Engineer: What is the target, and what is being fitted to it?

Analyst: The target is an Hpt domain-containing protein from Pseudomonadota; the sequence may be one domain of it. Hpt domains typically relay phosphate groups in bacterial signalling, through a histidine. The binder is a nanobody of 122 residues. Both chains are numbered sequentially, so the nanobody numbers follow no antibody scheme.

Target sequence: MTREVIALFRTDAVLRLDAIGEAIRSDDAQALSWASHALVGAAGNVGAVAMQSVGMALETHAKTGVVPVNATQQLERLRGYWEKTRAVLDNWL

Engineer: Here is the design that serves as the first lead.

Starting nanobody: QVQLVESGGGLVQAGGSLRLSCAASGLTFRYYDLGWFRQAPGKEREFVAAIAGPGYTKYADSVKGRFTISRDNSKNTQYLQMNSLKPEDTAVYYCAASDNFILLVLGGADYWGQGTQVTVSS

Modelled complex:
């Protein structure tokens, strides 16, 4: 894992999480699907499997055309996994 | 069918400016991360600039402060404004799109344009 990849992920993850939050607030399933997909890709690049798992569930649900009723709870789980992942990656450098 | 079409290349004197455009069909840029790459004769293709869907940008060190990437989602188009051009900027410039920003910056993309020639004379 290069320092460049970690730095890009830290910035990208924050922006994708914020986009998921906005999609949930606006009840926009299409935006949620795309933002979740982008987060899954970013998480995959650094091996953040817990973030990938929750992001994939959100993406899959959003593709059915609805924002899941538990979407806010799932976003909170993602943010928690993000903080743990960031701390691990920061120590690994 | 996805097509990315670059335009705006040409011959310009050192110190001059060019603005490249890339229009897409079959793909909605709003939901993609977009980039520009370039390849000079005898060299590997190199990253120039990228803009993420939310608007975050990244530039190669060699172009920082001189080049600006932007997008206009209503026109399904991205742009590269190139100022203070140098002979070493001479290359074919490629439009790129990806759903993975990190891979895009590292040289991976799902879609590529045909390229447009930029030649900077001294």
């Amino acid at each position: 894992m290069t320092r460049e990849v970690i730095a890009l992920f830290r910035t990208d993850a924050v922006l994708r999480l914020d986009a998921i939050g906005e999609a949930i607030r606006s009840d926009d399933a299409q935006a949620l699907s795309w933002a979740s997909h982008a987060l899954v890709g970013a998480a995959g690049n650094v091996g953040a499997v817990a973030m990938q798992s929750v992001g994939m569930a959100l993406e899959t649900h959003a593709k059915t055309g609805v924002v899941p009723v538990n979407a806010t709870q799932q976003l909170e789980r993602l943010r928690g996994y993000w903080e743990k992942t960031r701390a691990v990656l920061d120590n690994w450098l | 069918q996805v097509q990315l079409v670059e335009s705006g290349g040409g011959l310009v004197q050192a110190g001059g400016s060019l603005r490249l455009s890339c229009a897409a069909s079959g793909l909605t840029f709003r939901y993609y991360d977009l980039g520009w790459f370039r390849q000079a004769p005898g060299k590997e293709r190199e990253f120039v600039a990228a803009i993420a869907g939310p608007g975050y940008t990244k530039y190669a060190d060699s172009v920082k402060g001189r080049f600006t990437i932007s997008r206009d989602n209503s026109k399904n188009t991205q742009y590269l404004q190139m100022n203070s051009l140098k002979p070493e900027d001479t290359a074919v410039y490629y439009c790129a799109a990806s759903d993975n920003f990190i891979l895009l910056v590292l040289g991976g993309a799902d879609y590529w344009g045909q390229g447009t020639q930029v030649t900077v004379s001294s």

Engineer: Where does it sit on the target, and how far can the answers be trusted?

Analyst: The site lies on the target's helices. It has a greasy patch (Val5, Leu8, Phe9, Leu15), an exposed aromatic (Trp34) and polar or charged residues, including Glu4, Asp12, Arg16, His37 and Asn45. In the starting model, CDR3 covers the greasy patch and reaches His37 and Asn45, CDR1 meets Trp34 and Arg16, and CDR2 lies along Leu8, Thr11, Leu15 and Arg16. Structures and binding outcomes alike are computed, not measured, so every effect on binding here is a prediction.

Engineer: Start with CDR3. Binder Ile102 sits against target Val5, Leu8, Phe9 and Asn45. What does p.Ile102Leu do?

Analyst: This variant is predicted to weaken binding, so the starting design remains the current lead. The model doesn't place Leu102 confidently, so its new contacts can't be read. Leucine is as greasy as isoleucine but branches differently, which suggests that side-chain shape matters in this patch.

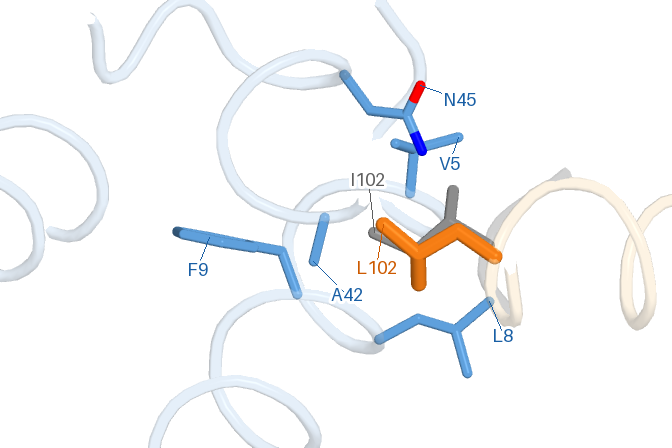
Close-up of p.Ile102Leu, with the old side chain in gray, the new one in orange, and target Val5, Leu8, Phe9, Ala42 and Asn45 in blue. Dashes in these pictures mark polar contacts in a single prediction; the text goes by what most predictions agree on, which may be fewer bonds.

Engineer: Now CDR1. Binder Tyr31 lies against target Trp34. What about p.Tyr31Ser?

Analyst: Predicted binding is reduced, and the lead doesn't change. Tyrosine offers a broad aromatic face to Trp34. Serine is small and polar, and its position in the model is too uncertain to interpret. The likely reason is the loss of surface against the tryptophan.

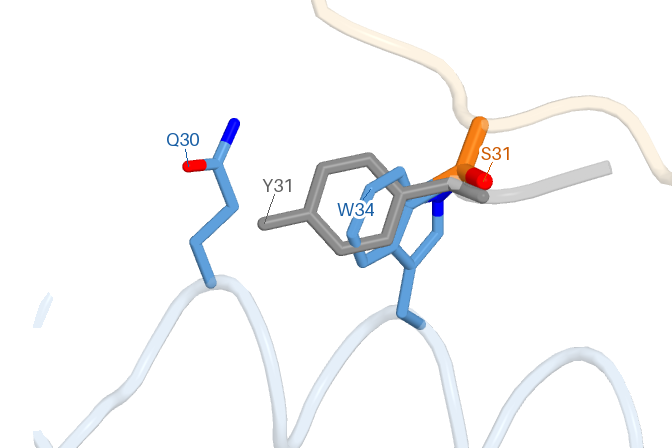
Close-up of p.Tyr31Ser beside target Gln30 and Trp34.

Engineer: Back to the greasy patch, with p.Ile102Val. Valine keeps the branching near the backbone but is one carbon shorter.

Analyst: The change is predicted to be deleterious, and the current lead is kept. Again the new side chain has no reliable placement. Isoleucine's contacts with Val5, Leu8, Phe9 and Asn45 probably depend on its full length, which valine lacks.

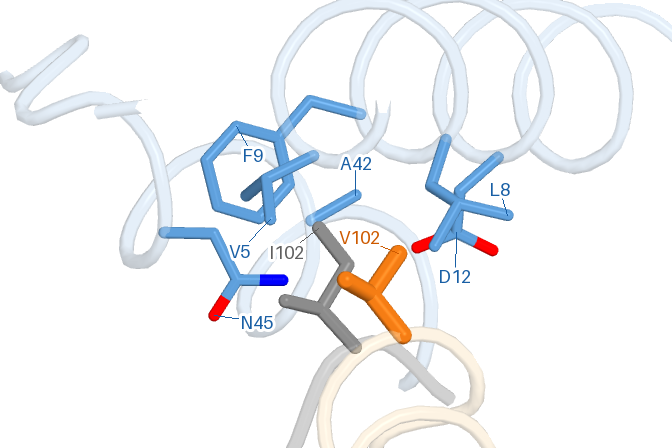
Close-up of p.Ile102Val with target Val5, Leu8, Phe9, Asp12, Ala42 and Asn45.

Engineer: At position 31 again, p.Tyr31Arg swaps the aromatic ring for a long, positively charged chain. What happens against Trp34?

Analyst: The variant is predicted to strengthen binding and becomes the current lead. Arg31 still lies against Trp34, and neighboring binder Arg30 now touches that tryptophan too. A positive charge can interact favorably with an aromatic ring, which may be why arginine suits this spot.

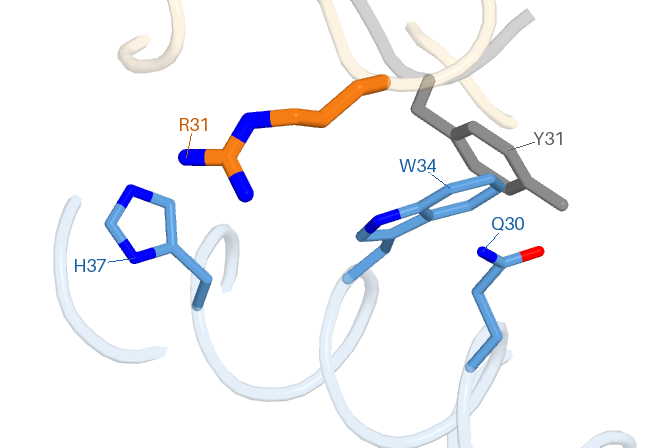
Close-up of p.Tyr31Arg with target Gln30, Trp34 and His37.

Engineer: Next is p.Leu103Arg, in CDR3. Leu103 is at the edge of the interface, only grazing target Asn45.

Analyst: Predicted binding is improved, and the change is carried forward. The contacts don't explain it: Arg103 grazes Asn45 just as leucine did. A charged side chain may simply be more comfortable than a greasy one at an exposed edge, but that is a guess from polarity alone.

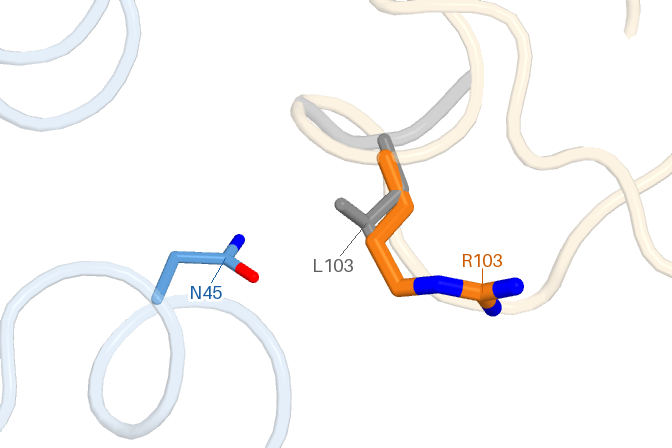
Close-up of p.Leu103Arg with target Asn45.

Engineer: On to p.Thr28Asp, at the start of CDR1. Thr28 has no steady contact with the target.

Analyst: It is predicted to be beneficial, so Asp28 joins Arg31 and Arg103 in the current lead. The new aspartate makes only a marginal contact with Trp34. That is too little to account for the gain, and the cause stays open.

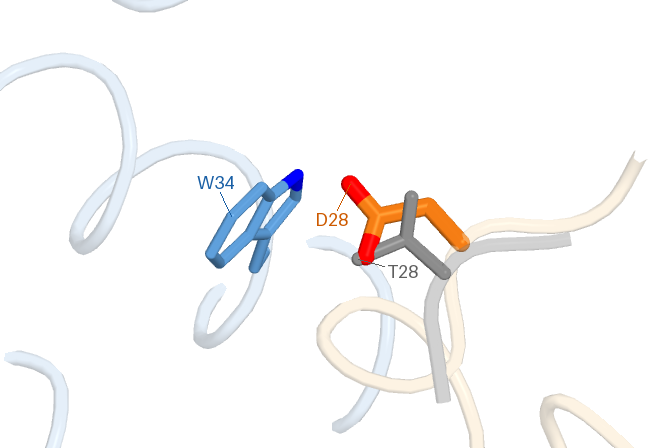
Close-up of p.Thr28Asp with target Trp34.

Engineer: Binder Arg30 shares Trp34 with Arg31. Does p.Arg30Asn keep that arrangement working?

Analyst: No, the variant is predicted to weaken binding, and Arg30 stays. Asn30 still rests on Trp34, so the contact itself survives. What goes is the positive charge and much of the side chain's length, and either could matter beside an aromatic ring.

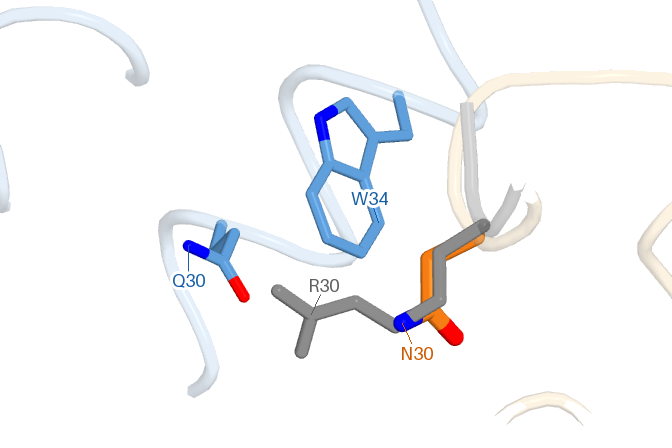
Close-up of p.Arg30Asn with target Gln30 and Trp34.

Engineer: In CDR3, binder Asp99 hydrogen-bonds to target His37 and lies against it. What does p.Asp99Ser do?

Analyst: Predicted binding is sharply reduced, and the lead is unchanged. Ser99 only brushes His37 and Ala38, and the hydrogen bond is gone. Elsewhere, binder Lys58 gains a salt bridge with target Glu4, yet this doesn't make up the difference. Serine is shorter and uncharged, so it probably can't replace aspartate's interaction with the histidine.

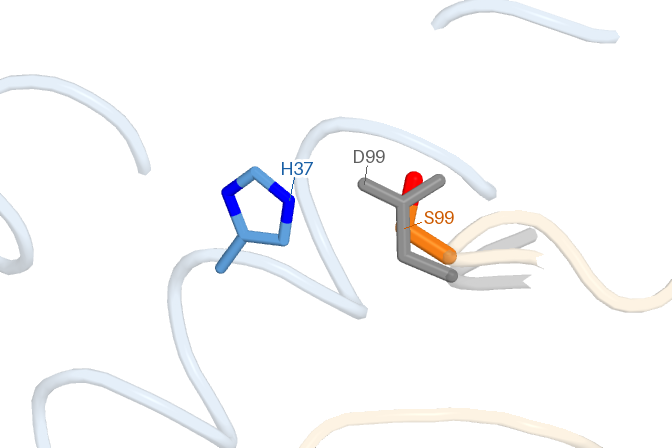
Close-up of p.Asp99Ser with target His37.

Engineer: Binder Asp33, in CDR1, forms a salt bridge with target Arg16. How does p.Asp33Asn compare, being nearly the same size but neutral?

Analyst: It is predicted to be deleterious, so Asp33 is retained. Asn33 still reaches Arg16, but through a hydrogen bond instead of a salt bridge. With size almost constant, the lost negative charge is the likeliest reason.

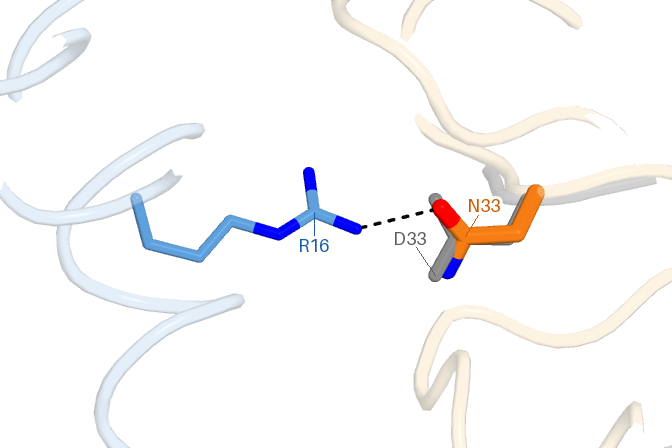
Close-up of p.Asp33Asn with target Arg16.

Engineer: In CDR2, binder Ala52 just grazes Arg16. Would p.Ala52Ile make use of the greasy surface nearby?

Analyst: It does, but predicted binding is essentially unchanged, and the change isn't carried forward. Ile52 lies against target Leu15, and binder Phe101 gains contact with Leu8. Meanwhile, binder Ile102 loses its contact with Val5. Gains and losses of greasy contact may roughly cancel.

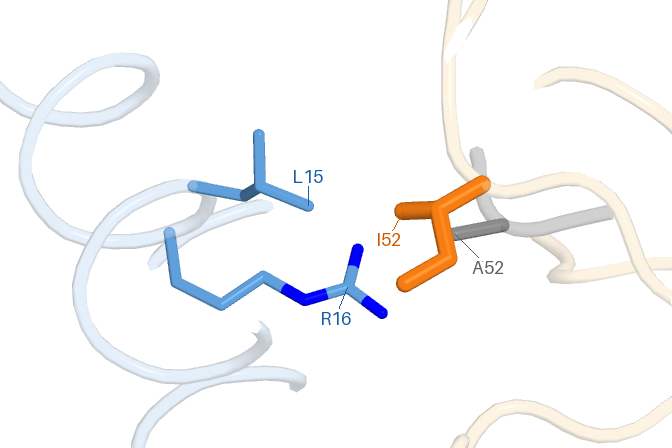
Close-up of p.Ala52Ile with target Leu15 and Arg16.

Engineer: With Asp28 and Arg103 now present, p.Arg31Tyr puts the original tyrosine back. Does it do as well in this setting?

Analyst: The variant is predicted to weaken binding, and Arg31 remains in the lead. The contact list looks respectable: Tyr31 hydrogen-bonds to target Gln30 and covers both Gln30 and Trp34, while binder Pro54 regains Leu15. However, Arg30 loses its contact with Trp34. Tyrosine also lacks the positive charge that seems to suit this tryptophan.

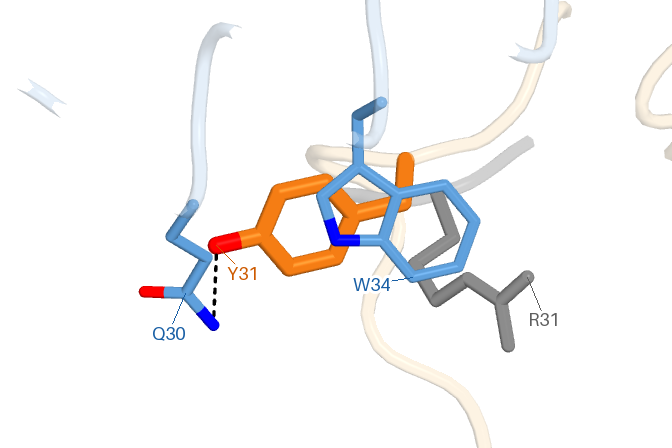
Close-up of p.Arg31Tyr with target Gln30 and Trp34.

Engineer: Asp99 again, this time as p.Asp99His, which sets a ring against target His37.

Analyst: This is predicted to weaken binding by a large margin, and the lead holds. His99 still lies against His37 but has no hydrogen bond to it, and Ile102 loses Val5. Contact alone seems insufficient here; the missing negative charge is a plausible cause, as it could be for serine.

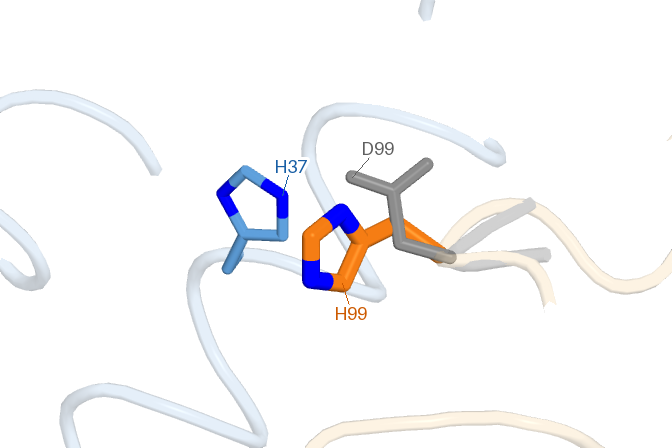
Close-up of p.Asp99His with target His37.

Engineer: In CDR2, binder Pro54 now just touches Arg16. What if p.Pro54Arg sends out a long, charged chain?

Analyst: Predicted binding drops severely, so Pro54 stays. Arg54 does form a salt bridge, with target Glu22, but that isn't enough. One possible reason is that it brings a second positive charge close to target Arg16, where like charges repel.

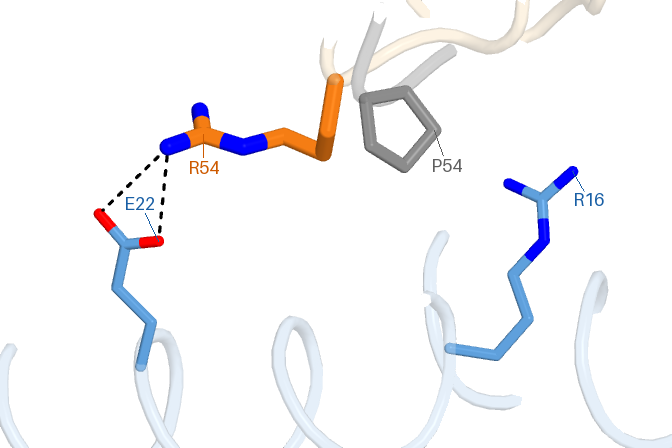
Close-up of p.Pro54Arg with target Arg16 and Glu22.

Engineer: Another test of position 31 is p.Arg31Ile, a greasy side chain without charge or ring.

Analyst: It is predicted to be deleterious, and the current lead is kept. Ile31 still lies against Trp34, so greasy contact is available. It apparently doesn't replace what arginine's positive charge offers the aromatic ring.

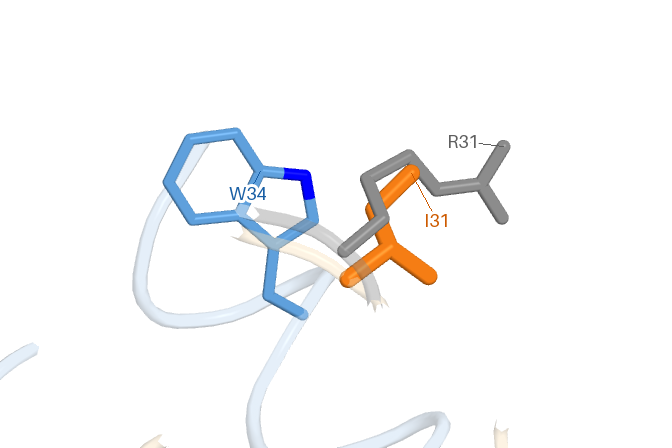
Close-up of p.Arg31Ile with target Trp34.

Engineer: Late in CDR3, binder Leu106 only skims target Glu4 and Val5. Does the larger p.Leu106Trp settle in better?

Analyst: It makes more contact, yet predicted binding is reduced, and Leu106 stays. Trp106 lies firmly against Val5, while Ile102 loses that same residue. The bulky ring may be crowding Ile102 out, trading one greasy contact for another.

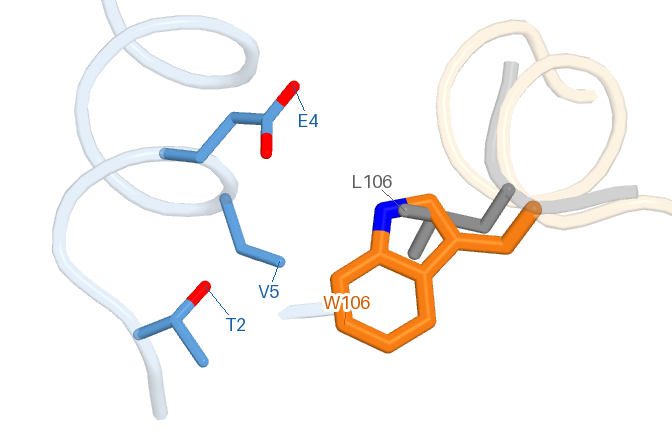
Close-up of p.Leu106Trp with target Thr2, Glu4 and Val5.

Engineer: And p.Arg30Ile, the greasy option beside Arg31?

Analyst: The variant is predicted to weaken binding, and the lead keeps Arg30. Ile30 still touches Trp34, but Ile102 loses Val5. Like asparagine at this position, isoleucine has no positive charge, which is the simplest reading consistent with both results.

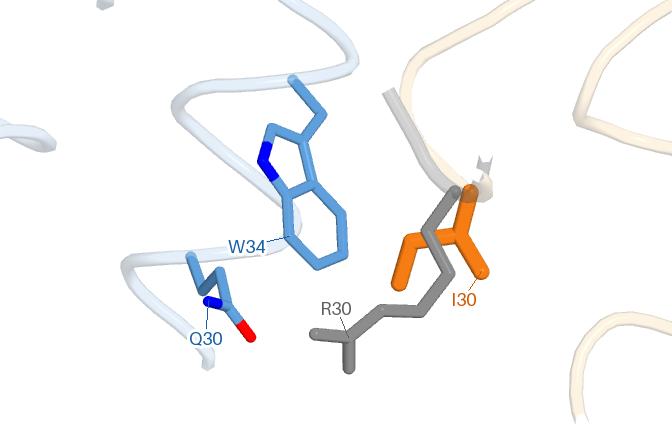
Close-up of p.Arg30Ile with target Gln30 and Trp34.

Engineer: So which design ends up as the overall best?

Analyst: The one carrying p.Tyr31Arg, p.Leu103Arg and p.Thr28Asp. Its predicted binding is far stronger than the starting design's, though confidence in the modelled interface is only moderate.

Final nanobody: QVQLVESGGGLVQAGGSLRLSCAASGLDFRRYDLGWFRQAPGKEREFVAAIAGPGYTKYADSVKGRFTISRDNSKNTQYLQMNSLKPEDTAVYYCAASDNFIRLVLGGADYWGQGTQVTVSS

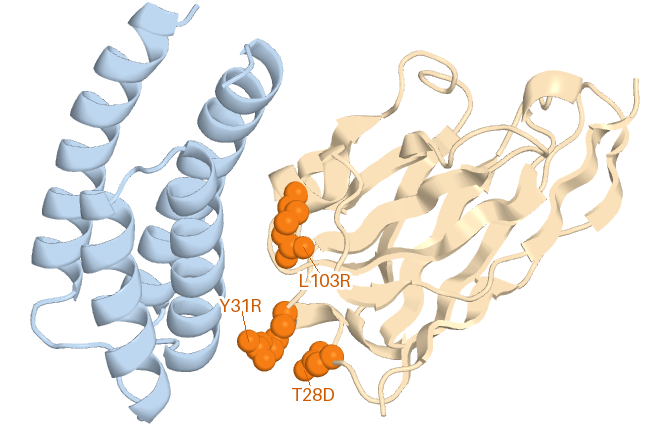
The whole final complex, with the target in pale blue, the binder in pale orange, and the side chains that differ from the start as orange spheres.

Engineer: What, then, does this target want from a binder?

Analyst: The predictions favor four things. First, positive charge over target Trp34: arginine at both 30 and 31. Asparagine or isoleucine at 30, and tyrosine or isoleucine at 31, still touch the tryptophan but are predicted to do worse.

Second, negative charge at two points: Asp33 facing Arg16, and Asp99 hydrogen-bonded to His37. Asp99 looks the less tolerant, since serine and histidine there both bring large predicted losses.

Third, a well-shaped greasy side chain in the patch of Val5, Leu8 and Phe9. Isoleucine at 102 is favored over both leucine and valine. Bulk nearby is best avoided if it costs Ile102 its place, as tryptophan at 106 appears to do.

Fourth, a compact CDR2 near Arg16: proline at 54 is strongly favored over arginine, the only alternative tried there.

Engineer: And the remaining positions?

Analyst: Asp28 and Arg103 are each predicted to help, but their contacts don't show why, so they are weaker guides. In the final model, Asn100 also hydrogen-bonds to Asn45 and the backbone of Gly41, while Tyr56, Lys58, Phe101 and Val105 add contacts; none of these five was varied, so their importance is untested. The broader caution is that a new contact, even a salt bridge, isn't a gain in itself: it has to leave the existing ones in place.